Student: The target is a VOC family protein from Mailhella: MTTFDHVHICCTDLNAMIEFWKSAFGAEFVRLRKFGTADGAVLTLAGTQIFLKEIPEGSPMPDASACGVNHLGVRVDDPNAMAETLVGKFGGRLLNKASDDYSFVSVPGGLTFELMRTGADI

The starting antibody Fv, with heavy (H:) and light (L:) chains each numbered sequentially, is: VH: QVQLVQSGAEVKKPGASVKVSCKGSGYDFILFYMHWVRQAPGQRLEWIGEINPLLDKTKYNQKFKGRVTLTVDISASTAYMELSSLRSEDTAVYYCARDSGYLYLGYSLIWGQGTLVTVSS VL: DVVMTQSPLSLPVTPGEPASISCRSSQSLVRSDGYTALNWYLQKPGQSPQLLIYGVSNRASGVPDRFSGSGSGTDFTLKISRVEAEDVGVYYCMQAFQYPRTFGQGTKVEIK

This is the structural model for those sequences.
Amino acid sequence: MTTFDHVHICCTDLNAMIEFWKSAFGAEFVRLRKFGTADGAVLTLAGTQIFLKEIPEGSPMPDASACGVNHLGVRVDDPNAMAETLVGKFGGRLLNKASDDYSFVSVPGGLTFELMRTGADI
Amino acid sequence: QVQLVQSGAEVKKPGASVKVSCKGSGYDFILFYMHWVRQAPGQRLEWIGEINPLLDKTKYNQKFKGRVTLTVDISASTAYMELSSLRSEDTAVYYCARDSGYLYLGYSLIWGQGTLVTVSS
Amino acid sequence: DVVMTQSPLSLPVTPGEPASISCRSSQSLVRSDGYTALNWYLQKPGQSPQLLIYGVSNRASGVPDRFSGSGSGTDFTLKISRVEAEDVGVYYCMQAFQYPRTFGQGTKVEIK
């Protein structure tokens, strides 16, 4: 049996990323944790672990046309309200909105989120 | 009700040092960078440096070349800026300013009231 | 260091009329993630600076909609659609693209 354990996210501002996950999505800060020589942290969101690793400022950002992880999907009660929060409070940019049940928002630092209404068939 | 309250005005002689305090309240002190900015009379704002309370890491404007030290006392939710080898051109209002908190967007939302430091013989 | 240049440096205005302030950076402020690290602050007489606009065009909470920001790359503009008496003070642009963070010279807006 295989279970999902965590996603490991590189960022150039550990403090800001911790605050973002806590404020936007209600994640809980668990502890500081080094990853090799890099500073980092462990968060949880509804039982799922999120590892954050700080890398040097100016490090390359993901290329939307490259192979790899394109975005993270999260279930939220109100995708429109969350999109407004990401855009208004966290410098996000609305990429598209296909319906009131989901939308795509990028935030500074190279992350893109698919915001999906809890319980919606998508 | 996020607040930053700074220590009072100081008068110093050239060659002395000054240490300005900045007490934060109403937020989780360790998660937000604290910036220090000064403004000499009639001049533009000048960024001095920043400190990360979570990791106890600093960055300094090289213009101050080893004369500035930023520290924090997490248990007191207080940041400090010490400027040594004072010169008359260091006469300015010194501000602390708390970072926005998300992805280091590079703006400060909350500013202290300012601390006038006067350097005169 | 990134040099920030504002014009005009002094802007006398009549209440109810528009005002426009220009800011130019010595290099592009667009980060690799697409975010443009250009902010505007207002320092009212006798007060600490306050944030007006972040990321070129995003109004900070509580900032009236008569304030707007625009621009791209190296050229930026702050506009006040109808100046009010409480808008007097010195306006600064500021870049957060690289260290050290740097401010423009300031534009003093005052009622004529």

Tutor: Binding has not been measured; every structure and effect here is a computed prediction.

Student: H:Leu55 touches target Leu14 and Asp39, H:Lys57 salt-bridges Asp39, and H:Leu105 meets Pro108. Is H:Leu55Tyr/H:Lys57Asn/H:Leu105Val better, worse or equivalent?

Tutor: A worse binder, by prediction, so the start remains our template. No reliable pose emerges. Removing the salt bridge may contribute, but the mutations cannot be separated.

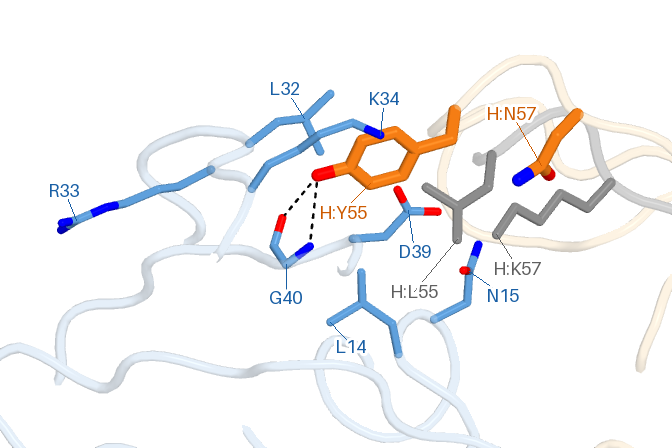
H:Leu55Tyr/H:Lys57Asn near target Leu14 and Asp39, with old side chains gray, new ones orange and target residues blue. The close-ups each come from a single predicted structure, whose polar contacts are dashed; the text follows the consensus of the predictions, so the two can differ.

Student: What should H:Leu55Ile alone do, at that contact with target Leu14 and Asp39?

Tutor: It is expected to diminish binding. Its placement is uncertain, but isoleucine is similarly hydrophobic and branches closer to the backbone, so leucine's shape probably matters.

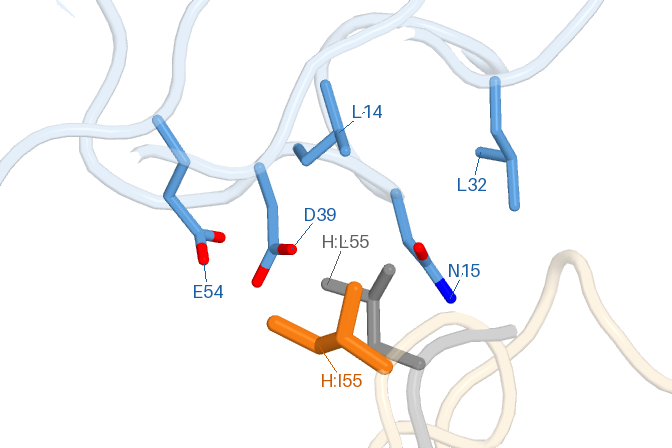
H:Leu55Ile near target Leu14, Leu32 and Asp39.

Student: H:Leu103 and H:Leu105 rest on target Pro108, and H:Tyr104 on Asp13. Is H:Leu103Phe/H:Tyr104Thr/H:Leu105Gly stronger or weaker than the template?

Tutor: Far stronger in the prediction, and it becomes the template. H:Phe103 nestles among target Ala16, Met17, Phe20, Phe90, Val107 and Pro108, while H:Thr104 grazes Lys89 and H:Gly105 makes no lasting contact. The pose shifts: L:Arg31 gains a salt bridge to target Glu57, and H:Ile30 loses its backbone hydrogen bond to Asn15. A larger ring filling a hydrophobic pocket is a plausible reason, though its neighbors change too.

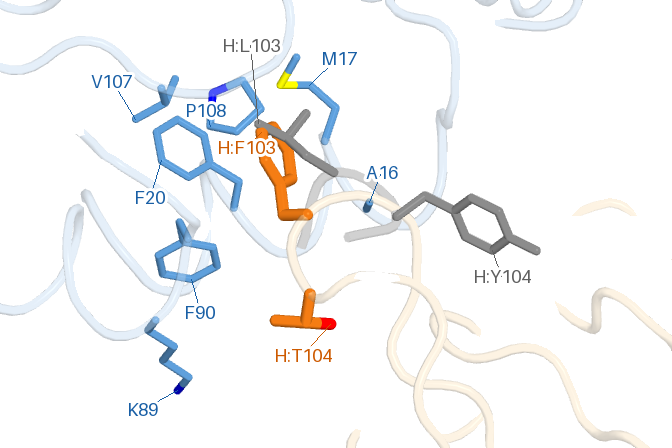
H:Leu103Phe/H:Tyr104Thr near target Met17, Phe20, Phe90 and Pro108.

Student: H:Tyr102 lies against target Pro108. Does H:Tyr102Phe hold on more tightly?

Tutor: Seemingly not; its modelled grip stays similar, and tyrosine stays. Phenylalanine touches target Asp13, Pro108 and Gly109, with a backbone hydrogen bond to Asp13. The hydroxyl looks dispensable.

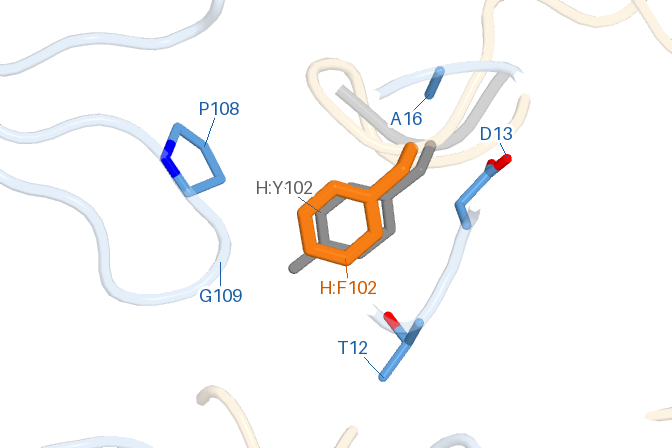
H:Tyr102Phe near target Asp13, Pro108 and Gly109.

Student: H:Leu31 contacts target Asn15, Ile18 and Glu19; H:Leu55 touches Leu14, Leu32 and Asp39; L:Arg31 pairs with Glu57. Does H:Leu31Ile/H:Leu55Pro/L:Arg31Ala raise, lower or preserve binding?

Tutor: It lowers predicted binding sharply, leaving no trustworthy pose. Alanine cannot keep the salt bridge, and proline may distort its loop, but neither is tested alone.

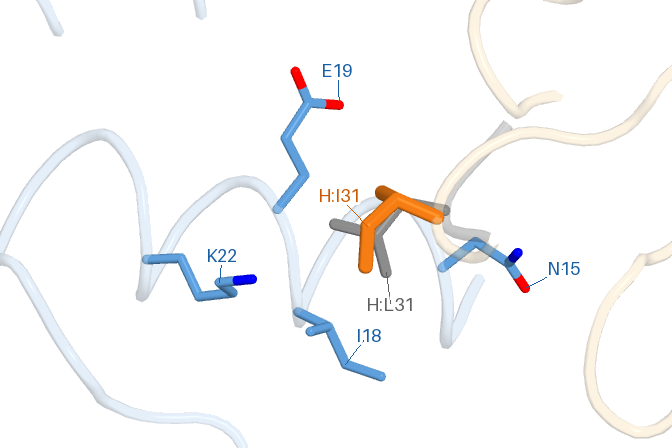
H:Leu31Ile, laid onto the template's pose, near target Ile18 and Glu19.

Student: H:Ile30 brushes target Asn15, H:Ser100 has no stable partner, and L:Arg31 pairs with Glu57. Would H:Ile30Thr/H:Ser100Asn/L:Arg31Phe be an upgrade?

Tutor: No, a large predicted downgrade, with unresolved contacts. Both variants lacking L:Arg31 fare badly, suggesting, without proving, that its charge matters.

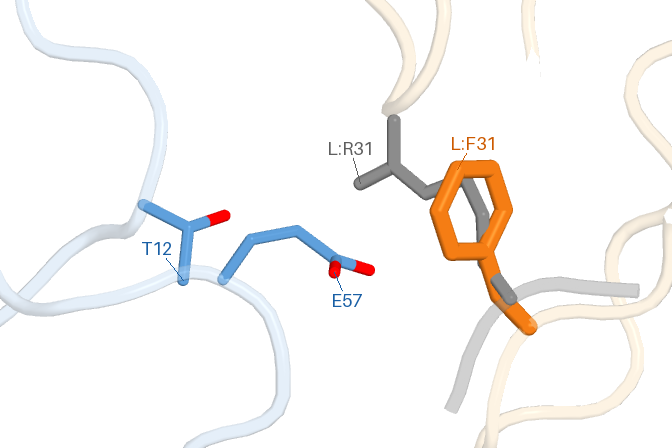
L:Arg31Phe, laid onto the template's pose, near target Thr12 and Glu57.

Student: H:Tyr33 leans on target Asn15. How do you evaluate H:Tyr33Arg?

Tutor: A better binder, as computed, and the new template. Arginine forms a salt bridge with target Asp13. That loop aspartate lies near H:Asp99 in the starting design, so a positive charge probably suits this acidic neighborhood.

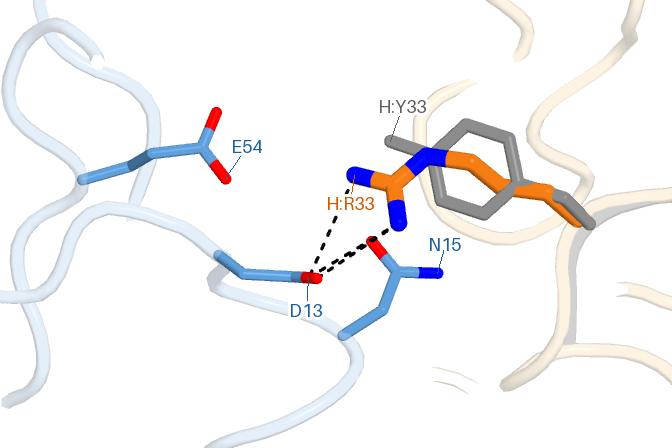
H:Tyr33Arg near target Asp13 and Asn15.

Student: H:Leu55 now touches target Leu32 and Asp39. What is the expected effect of H:Leu55Arg?

Tutor: It is expected to diminish binding. Arginine forms salt bridges with target Asp39 and Glu54, but neighboring H:Leu54 trades its contacts with Leu14 and Asn15 for Phe29. The new charge pairs apparently cannot compensate for leucine's fit.

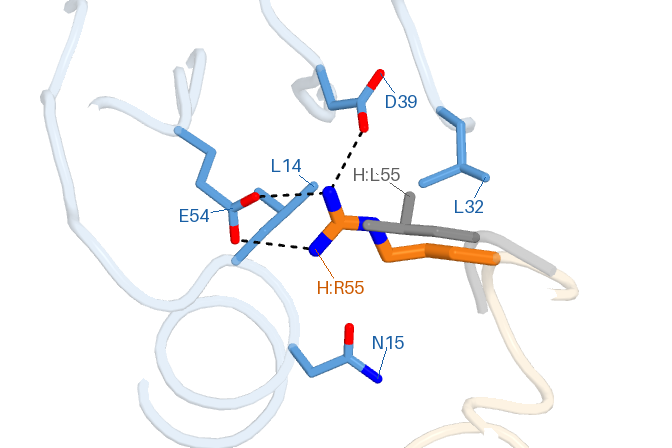
H:Leu55Arg near target Leu14, Asp39 and Glu54.

Student: H:Asn52 hydrogen-bonds to target Asn15, H:Lys57 pairs with Asp39 near the like-charged Lys34, and H:Tyr102 meets Pro108. Is H:Asn52Leu/H:Lys57Ala/H:Tyr102Asn stronger or weaker?

Tutor: Predicted to be far weaker, with no dependable placement. Giving up a hydrogen bond, a salt bridge and an aromatic ring together is probably too costly.

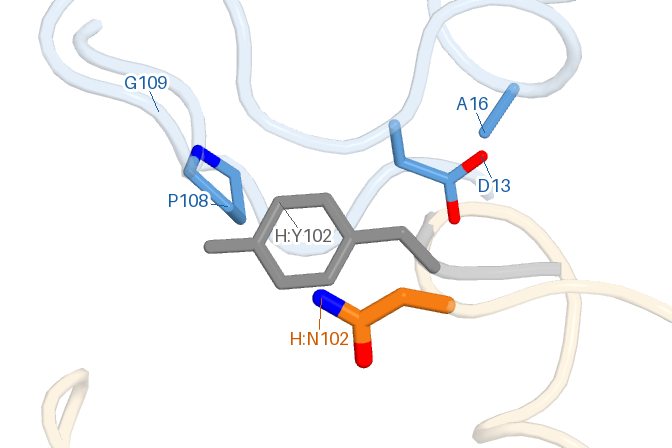
H:Tyr102Asn near target Asp13 and Pro108.

Student: H:Leu31 sits against target Ile18 and Glu19, its backbone bonding to Asn15. Does H:Leu31His grip more tightly?

Tutor: Seemingly not; the modelled grip loosens. The backbone bond survives, but histidine touches target Phe29 instead of Ile18 and Glu19. Leucine likely fits that helix surface better than a polar ring does.

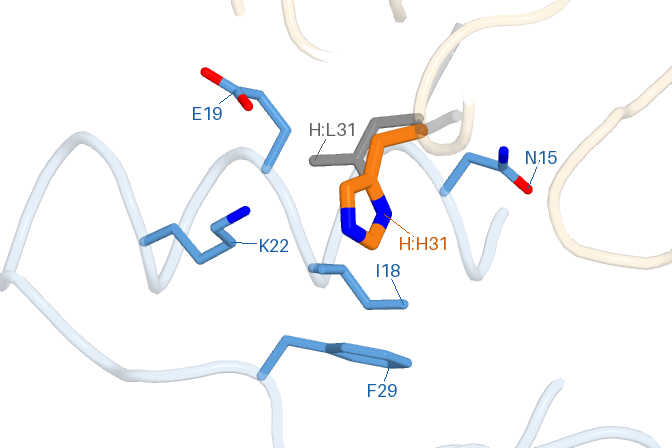
H:Leu31His near target Ile18, Glu19 and Phe29.

Student: H:Phe32 touches target Glu19, H:Tyr102 meets Pro108, and H:Tyr107 hydrogen-bonds to Asp13. Does H:Phe32His/H:Tyr102Ile/H:Tyr107Gly raise, lower or preserve binding?

Tutor: It lowers it, by prediction. Histidine hydrogen-bonds to target Glu19 and isoleucine reaches Phe20 and Phe90, but glycine abandons Asp13. Losing either tyrosine could be responsible.

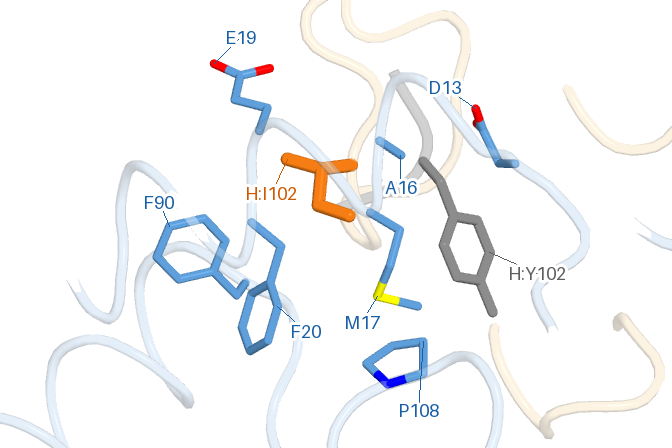
H:Tyr102Ile near target Phe20, Phe90 and Pro108.

Student: H:Leu31 covers target Ile18 and Glu19, H:Tyr102 meets Pro108, and H:Phe103 fills the hydrophobic pocket. Would H:Leu31Gly/H:Tyr102Ala/H:Phe103Tyr be an upgrade?

Tutor: No, a large computed downgrade. Glycine keeps only the backbone bond to target Asn15, and alanine just skims Asp13 and Ala16. H:Tyr103 hydrogen-bonds to target Thr12 and leaves Phe20 and Phe90, while H:Tyr107 loses its bond to Asp13. Reduced packing and a hydroxyl unsuited to the pocket may both contribute.

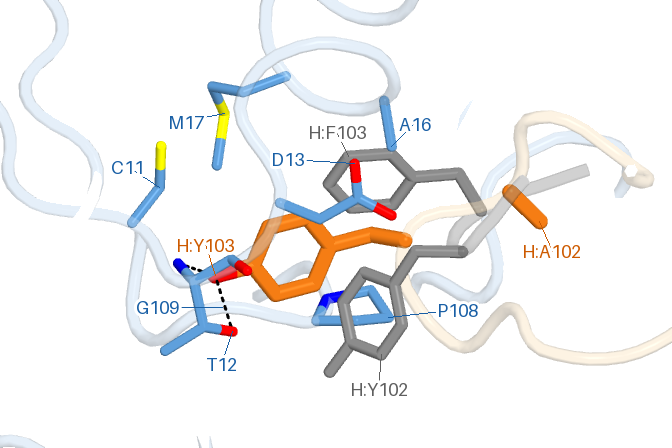
H:Phe103Tyr/H:Tyr102Ala near target Thr12, Asp13 and Ala16.

Student: H:Thr104 rests against target Lys89 and Phe90. Is H:Thr104His better, worse or equivalent?

Tutor: Predicted equivalent, so threonine stays. Histidine still touches target Phe90 and hydrogen-bonds to Glu19 and the Lys89 backbone. Those bonds may merely replace bonds to water.

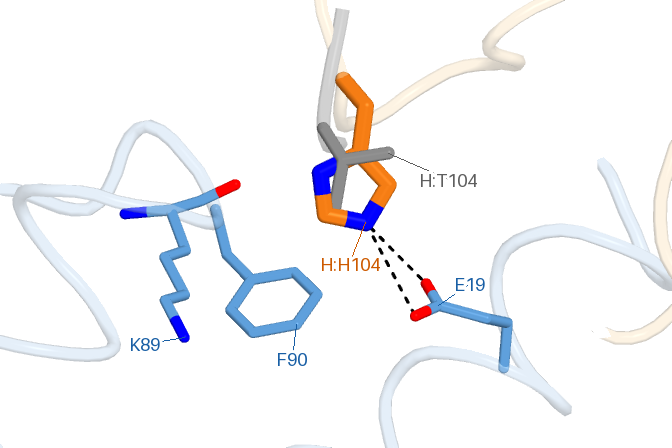
H:Thr104His near target Glu19, Lys89 and Phe90.

Student: H:Phe32 touches target Glu19, H:Asn52 bonds to Asn15, and H:Phe103 occupies the pocket. What should H:Phe32Tyr/H:Asn52Ser/H:Phe103Tyr do?

Tutor: It is expected to diminish binding greatly. H:Tyr32 adds a hydrogen bond to target Ser23 and serine keeps the one to Asn15, but H:Tyr103 loses Phe90, and H:Asp28 its salt bridge to Lys22. Both H:Tyr103 variants fare badly, which makes that hydroxyl suspect, although it is never isolated.

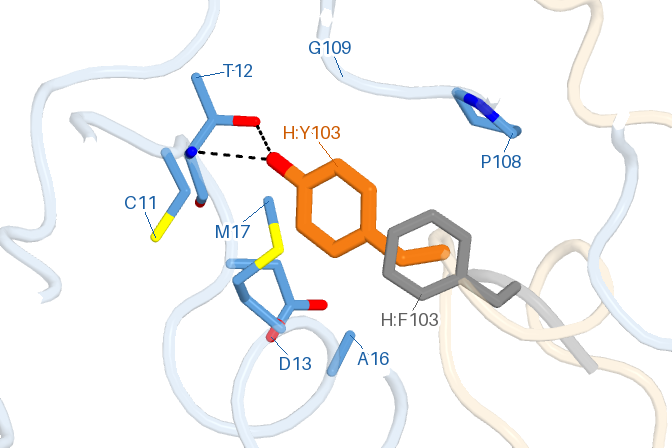
H:Phe103Tyr near target Ala16, Met17 and Pro108.

Student: L:Ser32 only brushes target Gly58 and Ser59. Is L:Ser32Asn stronger or weaker?

Tutor: Neither; it is predicted about on par and is not kept. Asparagine hydrogen-bonds to both backbones and touches target Met61, while H:Leu54 loses Leu14. The contacts do not clearly explain the tie.

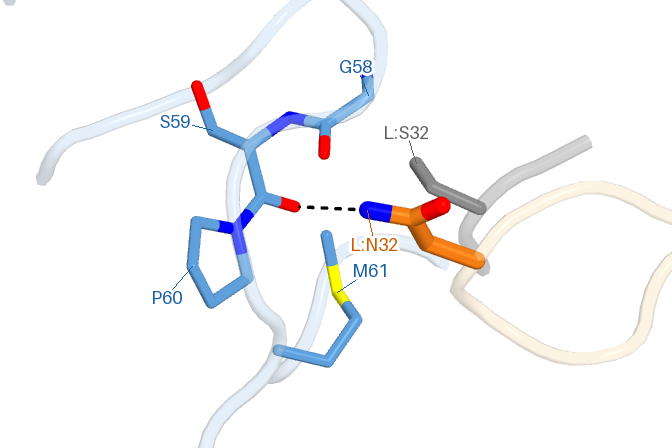
L:Ser32Asn near target Gly58, Ser59 and Met61.

Student: H:Asp28 salt-bridges target Lys22, H:Ile30 grazes Asn15, and H:Phe32 touches Glu19. Does H:Asp28Tyr/H:Ile30Tyr/H:Phe32His hold on more tightly?

Tutor: Seemingly not; the computed grip stays similar, and the template stands. H:Tyr28 lies against target Lys22, H:Tyr30 reaches Phe29, and H:His32 hydrogen-bonds to Glu19. Added packing may offset the lost salt bridge.

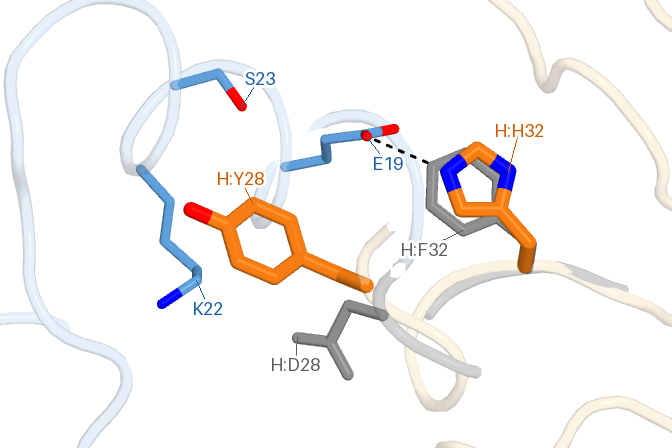
H:Phe32His/H:Asp28Tyr near target Glu19 and Lys22.

Student: Which design is best overall?

Tutor: The one carrying H:Tyr33Arg/H:Leu103Phe/H:Tyr104Thr/H:Leu105Gly. It is predicted to bind far better than the start, with moderate confidence in its interface: VH: QVQLVQSGAEVKKPGASVKVSCKGSGYDFILFRMHWVRQAPGQRLEWIGEINPLLDKTKYNQKFKGRVTLTVDISASTAYMELSSLRSEDTAVYYCARDSGYFTGGYSLIWGQGTLVTVSS VL: DVVMTQSPLSLPVTPGEPASISCRSSQSLVRSDGYTALNWYLQKPGQSPQLLIYGVSNRASGVPDRFSGSGSGTDFTLKISRVEAEDVGVYYCMQAFQYPRTFGQGTKVEIK

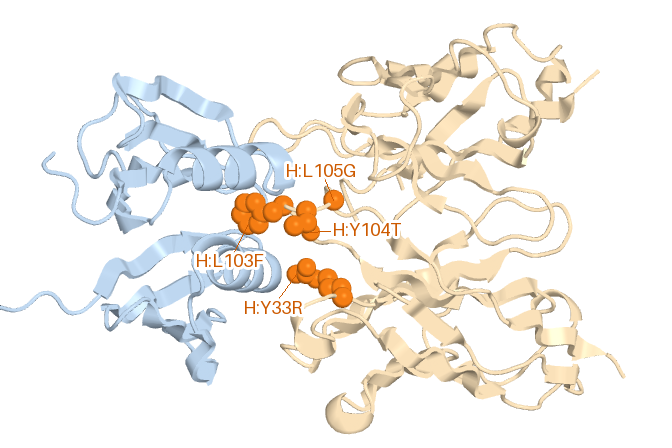
The final complex, with the target pale blue, the binder pale orange and side chains differing from the start as orange spheres.

Student: What does this target want from a binder?

Tutor: The predictions favor phenylalanine at H:103, introduced alongside H:Thr104 and H:Gly105, in the pocket of target Ala16, Met17, Phe20, Phe90 and Pro108. Single mutations support arginine at H:33 facing target Asp13, leucine at H:31 against Ile18 and Glu19, and leucine at H:55 beside Leu32 and Asp39. Combined variants suggest, less firmly, keeping the salt bridges from H:Lys57 to target Asp39 and L:Arg31 to Glu57, the hydrogen bonds from H:Asn52 to Asn15 and H:Tyr107 to Asp13, and an aromatic ring at H:102.

They disfavor isoleucine or arginine at H:55, histidine at H:31 and probably tyrosine at H:103. Extra hydrogen bonds at H:104 or L:32 bring no predicted gain, so preserve hydrophobic fit before adding polar contacts.